The target was a CoA-binding protein from Bacteria candidate phyla.

Target sequence: MKIALFGASPRPDSLALKIQNHTISWNQTFLPINPKYEEIDGIKTYPDLTSLPEMPDLVVFMTNPQISLTLLDQVATKKVKKVWFQPGSFDDSVISKAETLGLKINTTHCILVAPQNLVEEFVNKD

Starting antibody Fv, numbered sequentially along each chain: VH: EVQLVESGGGLVQPGRSLRLSCTTSGFKFRYNGISWFRQAPGKGLEWVGFIGFYYLDGTAEYAAFVKGRFTISRDDSRSIAYLQMTSLKPEDTAVYYCSRRSNNFYKPDYWGQGTLVTVSS VL: DILMTQTPLSLSVTPGQPASISCKSSQSRPEDYLHFFLYWYLQKPGQSPQLLIYEASKRASGVPERFSGSGSGTDFTLKIRRVEAEDVGVYYCMQAVYPKGTFGQGTKVEIK

The two are predicted to dock like this:
Amino acid sequence: MKIALFGASPRPDSLALKIQNHTISWNQTFLPINPKYEEIDGIKTYPDLTSLPEMPDLVVFMTNPQISLTLLDQVATKKVKKVWFQPGSFDDSVISKAETLGLKINTTHCILVAPQNLVEEFVNKD
Amino acid sequence: EVQLVESGGGLVQPGRSLRLSCTTSGFKFRYNGISWFRQAPGKGLEWVGFIGFYYLDGTAEYAAFVKGRFTISRDDSRSIAYLQMTSLKPEDTAVYYCSRRSNNFYKPDYWGQGTLVTVSS
Amino acid sequence: DILMTQTPLSLSVTPGQPASISCKSSQSRPEDYLHFFLYWYLQKPGQSPQLLIYEASKRASGVPERFSGSGSGTDFTLKIRRVEAEDVGVYYCMQAVYPKGTFGQGTKVEIK
């Protein structure tokens, strides 16, 4: 499974770095996105979703809701259908836009505590 | 203003069924999850279960003590969540609360005032 | 699953004095991100629970600054810098890992 993260960060106290390490421990491909960084913990980081070398199966949001709202345009452009919102990354406007774009979304589970098979089922469900 | 109001409590005999309602207002019900909690008289708070708001596929999760006896559902058009209780036991006697599960770190931030369920002969 | 243990279970405080309540999770690994799912509630006599603290340390809207939360991993603390008469009630910690929630036993706070 290929997982992209909006809001990737190298900060040691950041949940973003914990998500990076967590998904790598699942032996999954991790594609960090943040225009501020070229590399995070030895992983090449990309400025946006459209510059990724591969199509992600899942896009995870760690950005504040205002930023998440604008970044959904990149999800639509790249035609990714599966979106995982981390706590604090969404509000009613974000959800409404995701619905309008026809996305399948998670808003109920944090990826750091969700079982791996639950995330895989979400990605693989029609 | 955010409001949740539980209703449907009352006296019921063991083995019978009862449906509780959580009527909500002041927020976009369709974009929020609902948790159910209970508190037996003189005891602490206990989580009963939760229902999410996935666009295509709602999810409900339950505490282990439920053992298939309770079902949580929602009616988004009416902004109401339900707790259907079956095979009720004296141990289920409690004040039942519903609470909004916030989009930010899933916090149960607003609670109703509760409805009392008494399971007794 | 997770057991949340509160100490003390009862606390009698002179108005204006500090109070401190401990909450410990039976989870054996002190994961730094678990504090995001740690809440404190106050249940005043005859009322429903009110959220005081979320993310272990953030005050909910309208909660006075005398309330503070701290901790990470398995050990969490609620402090009331100067207890007031309206602070009487039962305080609960709750940890919601996944959608599940587990409450501590509660700490009854009374005024001397």

All structures and outcomes described here were predicted by computation, not measured in experiments.

## Mutant 1

VH L56Q: predicted binding held steady against the starting design, which remained the current lead. In CDR-H2, leucine had made no stable contact, whereas glutamine hydrogen-bonded to target T108 and the backbone of target I105. Neighboring VH Y54 lost its packing against I105, which may have offset the gain.

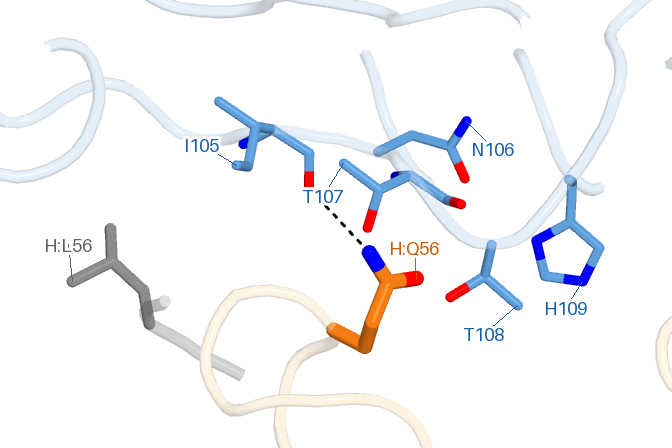
VH L56Q near target I105 to H109, with the old side chain gray, the new one orange and target residues blue. Dashes in these pictures mark polar contacts in a single prediction; the text goes by what most predictions agree on, which may be fewer bonds.

## Mutant 2

VH N32H was predicted to bind more strongly and became the current lead. The CDR-H1 asparagine had only grazed target D92, on a helix, but histidine hydrogen-bonded to it. The longer side chain probably brought a donor within reach of the carboxylate. Elsewhere, VH E61 gained a hydrogen bond to target H109, while VH F105 left target L15.

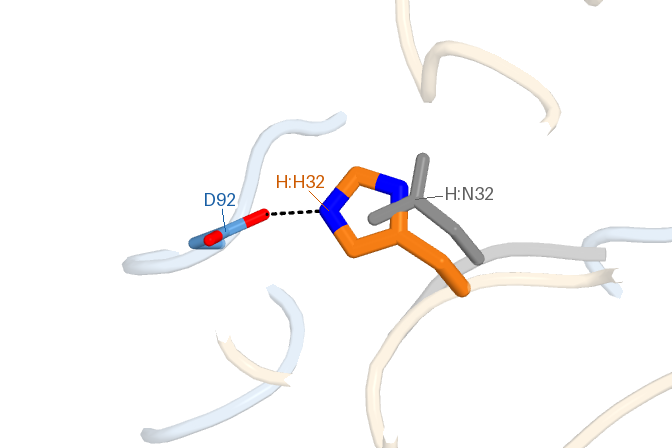
VH N32H beside target D92.

## Mutant 3

For VH Y54K, the modelled strength of binding shrank, and the swap was dropped. The CDR-H2 tyrosine had rested against target E99 and I105 and hydrogen-bonded to the backbone of target L103. Lysine kept none of these contacts, suggesting that a flexible, charged side chain suited this partly nonpolar patch poorly.

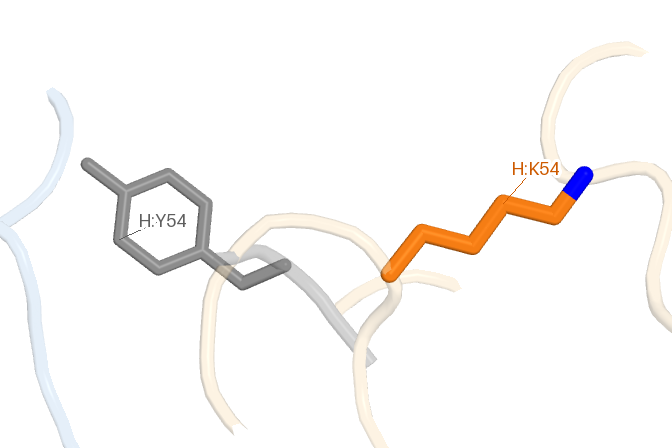
Close-up of VH Y54K, with the old binder overlaid on the new pose.

## Mutant 4

VH R101S with VL L34V/Y98H: predicted binding deteriorated, so the current lead stood. In CDR-H3, serine lost the arginine's hydrogen bond to the target T107 backbone, plausibly because it was too short. VL position 34 had no stable contact either way. In CDR-L3, histidine still touched target H109 but exchanged target P87 for V113. The swaps' separate effects could not be resolved.

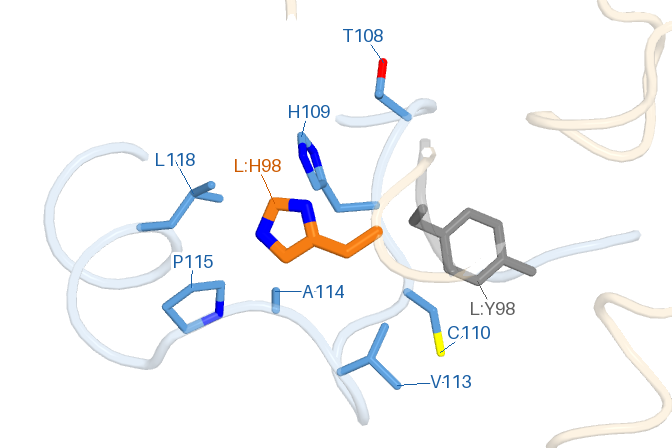
VL Y98H near target H109, V113 and surrounding residues.

## Mutant 5

VH Y31L/Y55L with VL F37L was computed to bind more weakly than the current lead and was discarded. VH L31 still met target I95 but lacked the tyrosine's hydrogen bond to E99 and its packing against D92 and S96. VH L55 shifted from target K104 and D126 to E99 and I105, and VL L37 lost target P87. Replacing aromatic rings with leucine may have left these surfaces less well covered.

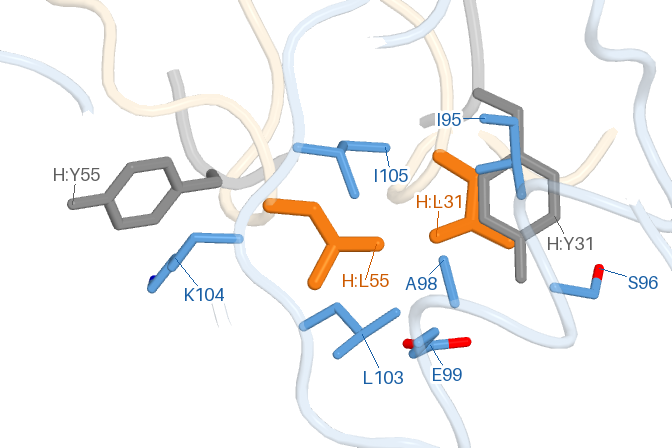
VH Y31L/Y55L near target I95, S96, E99 and I105.

## Mutant 6

For VH R30N/F50S/F53S, predicted binding strength fell sharply, and the current lead was kept. The salt bridge from VH R30 to target E99 disappeared, as did the packing of VH F50 against target T108 and of VH F53 against target I95 and T107. A new backbone hydrogen bond from VH S53 to target T108 apparently could not repay the combined loss of charge and nonpolar surface.

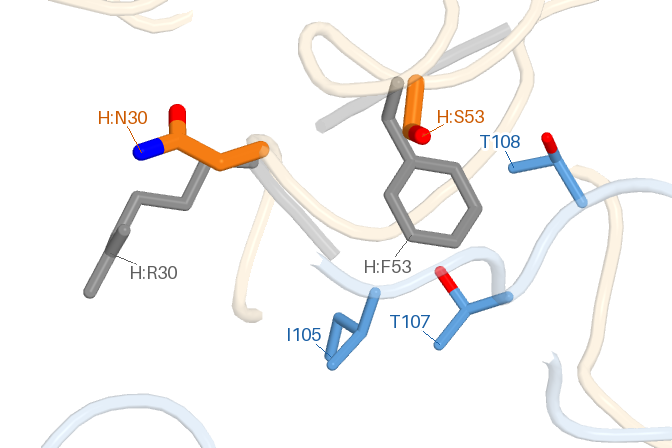
VH R30N/F53S near target I105, T107 and T108, with the old binder overlaid on the new pose.

## Mutant 7

VH R30T: modelled binding weakened relative to the current lead, so arginine stayed. Threonine, short and uncharged, made no stable contact in place of the salt bridge to target E99. This lone swap suggested that the CDR-H1 charge pair mattered, and that its loss had contributed to the preceding result.

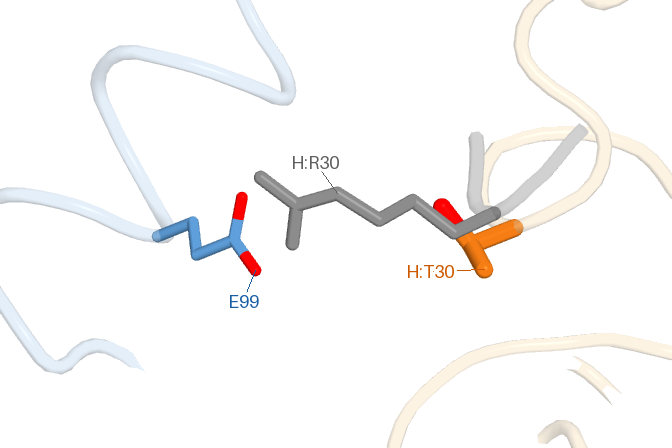
VH R30T beside target E99.

## Mutant 8

VH F53G/Y55R was predicted to be about equivalent to the current lead and was not adopted. Glycine gave up the ring's contacts with target I95 and T107. Arginine hydrogen-bonded to the target L103 backbone, replacing the tyrosine's contacts with target K104 and D126. Either VH F53 contributed little or the arginine compensated for it.

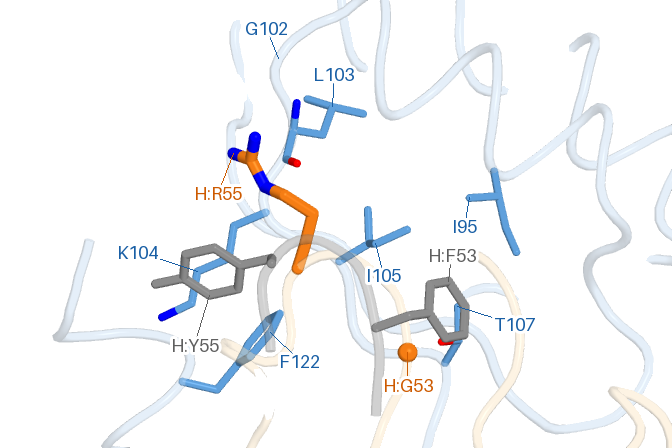
VH F53G/Y55R near target I95, L103, K104 and T107.

## Mutant 9

For VH Y54N, predicted binding strength persisted, leaving the current lead unchanged. Asparagine lost the contacts with target E99 and L103 but, unlike the earlier lysine, still lay against target I105. An aromatic ring therefore seemed unnecessary here. Staying in contact with that strand, or remaining neutral, may have mattered more.

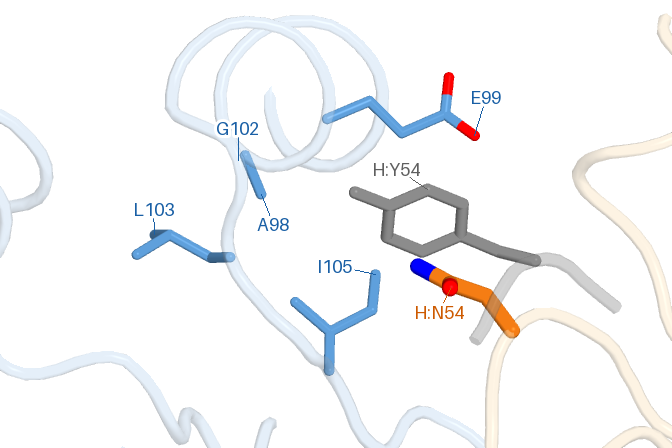
VH Y54N near target E99, L103 and I105.

## Mutant 10

VH G52N/F53I: predicted binding improved, and this mutant became the current lead. Glycine had scarcely reached target T108, whereas the asparagine amide hydrogen-bonded to it. Isoleucine only brushed target I95, but VH Y55 now packed against that residue and hydrogen-bonded to the backbone of target A98 and E99. The smaller residue at VH 53 may have made room for this tyrosine, though neither swap was tested alone.

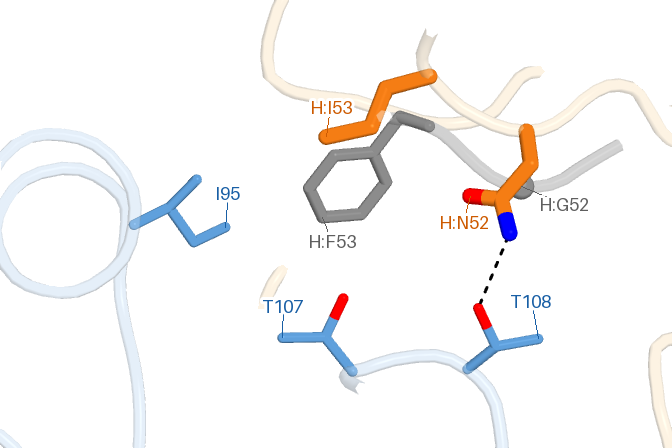
VH G52N/F53I near target I95, T107 and T108.

## Mutant 11

VH N52L/R101L/Y106M was predicted to bind far more weakly than the current lead and was set aside. No reliable bound arrangement emerged, so new contacts could not be assigned. Previously, VH N52 had hydrogen-bonded to target T108 and VH R101 to its backbone, while VH Y106 had bonded to the target H109 backbone and covered P87, F90 and T107. Removing these polar groups together probably left the target loop without its partners.

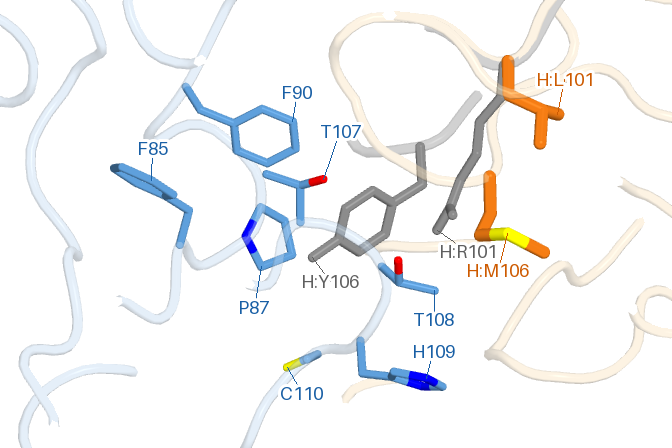
VH R101L/Y106M, overlaid on the earlier design's pose, near target P87, F90 and T107 to C110.

## Mutant 12

For VH Y31H with VL D32R, computed binding strength declined, and neither swap was kept. VH H31 hydrogen-bonded to target D92 instead of S96 and E99, while VH H32 lost its own bond to D92, hinting at competition between the histidines. In CDR-L1, the charge reversal broke a salt bridge to target K18, and the arginine merely skimmed target H22. Either swap could have been responsible.

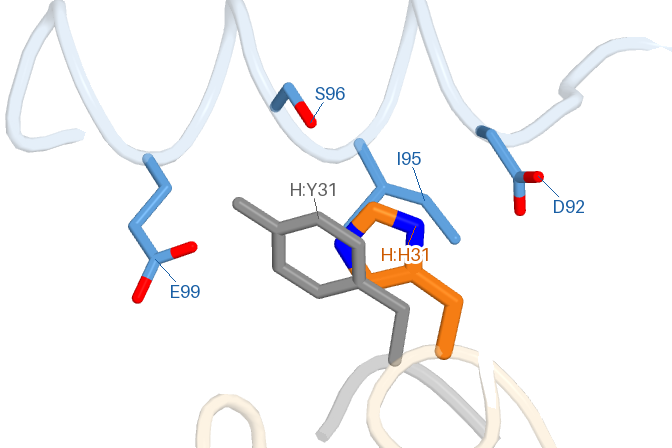
VH Y31H near target D92, I95, S96 and E99.

## Mutant 13

VL F36Y/Y98N: predicted binding was essentially unchanged, and the current lead remained. VL Y36 lay against target L15 as phenylalanine had, with no hydrogen bond to the target from its added hydroxyl. VL position 98 made only glancing contact with target H109 before and after, so there was probably little to lose.

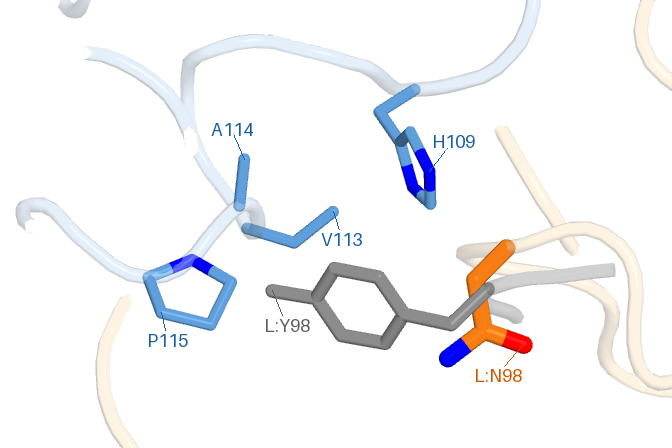
VL Y98N near target H109 and V113 to P115.

## Mutant 14

VH L56Q with VL P30Y/Y98H was predicted to bind more strongly and became the current lead. Leucine had packed against target I105 and T107. Glutamine kept the I105 contact and hydrogen-bonded to target N106, T107 and T108, a stretch well suited to an amide that both donates and accepts. VL Y30 touched target V113 as proline had, and VL H98 joined it there.

VH L56Q alone had made little difference in the starting design, and VL Y98H had appeared in a mutant predicted to be weaker. The gain may thus have depended on the remodelled CDR-H2, on VL P30Y or on the combination.

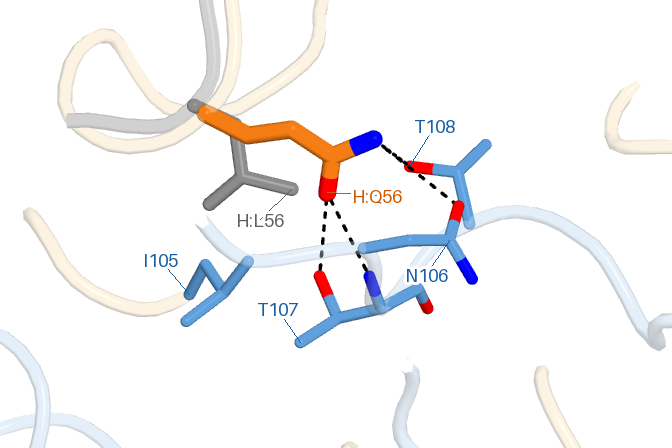
VH L56Q beside target I105, N106, T107 and T108.

## The resulting design

Mutant 14 was the best design overall, with a confidently modelled interface and predicted binding far stronger than at the start. It carried VH N32H/G52N/F53I/L56Q and VL P30Y/Y98H.

Final sequences: VH: EVQLVESGGGLVQPGRSLRLSCTTSGFKFRYHGISWFRQAPGKGLEWVGFINIYYQDGTAEYAAFVKGRFTISRDDSRSIAYLQMTSLKPEDTAVYYCSRRSNNFYKPDYWGQGTLVTVSS VL: DILMTQTPLSLSVTPGQPASISCKSSQSRYEDYLHFFLYWYLQKPGQSPQLLIYEASKRASGVPERFSGSGSGTDFTLKIRRVEAEDVGVYYCMQAVHPKGTFGQGTKVEIK

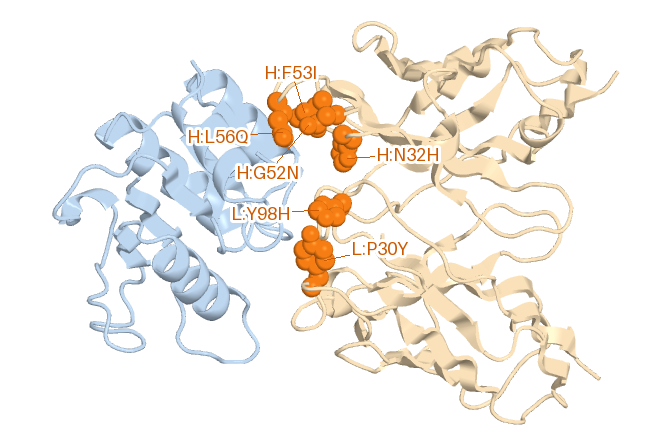
The final complex, with the target pale blue, the binder pale orange and side chains that differ from the start as orange spheres.

## What the predictions favored

On the target helix from D92 to E99, the predictions favored complementary charge and hydrogen bonding: arginine at VH 30 for E99 and histidine at VH 32 for D92. Tyrosines at VH 31 and 55 added packing around target I95 and further hydrogen bonds.

Along target I105 to H109, the favored designs supplied polar partners, with amides at VH 52 and 56 and backbone hydrogen bonds from VH R101 and Y106. Aromatic and nonpolar side chains covered the flanking surface: VH F105, VH Y106 and VL F37 at target P87, VL F36 at target L15, and VL Y30, Y33 and V97 at target V113. VH 53 and VL 98 appeared more tolerant of change.

The clearest swaps to avoid were a short, neutral residue at VH 30 and lysine at VH 54. With less certainty about individual positions, the predictions also disfavored replacing several interface aromatics with smaller residues, reversing the charge facing target K18, and substituting nonpolar side chains for the hydrogen-bonding partners of target T108 and H109.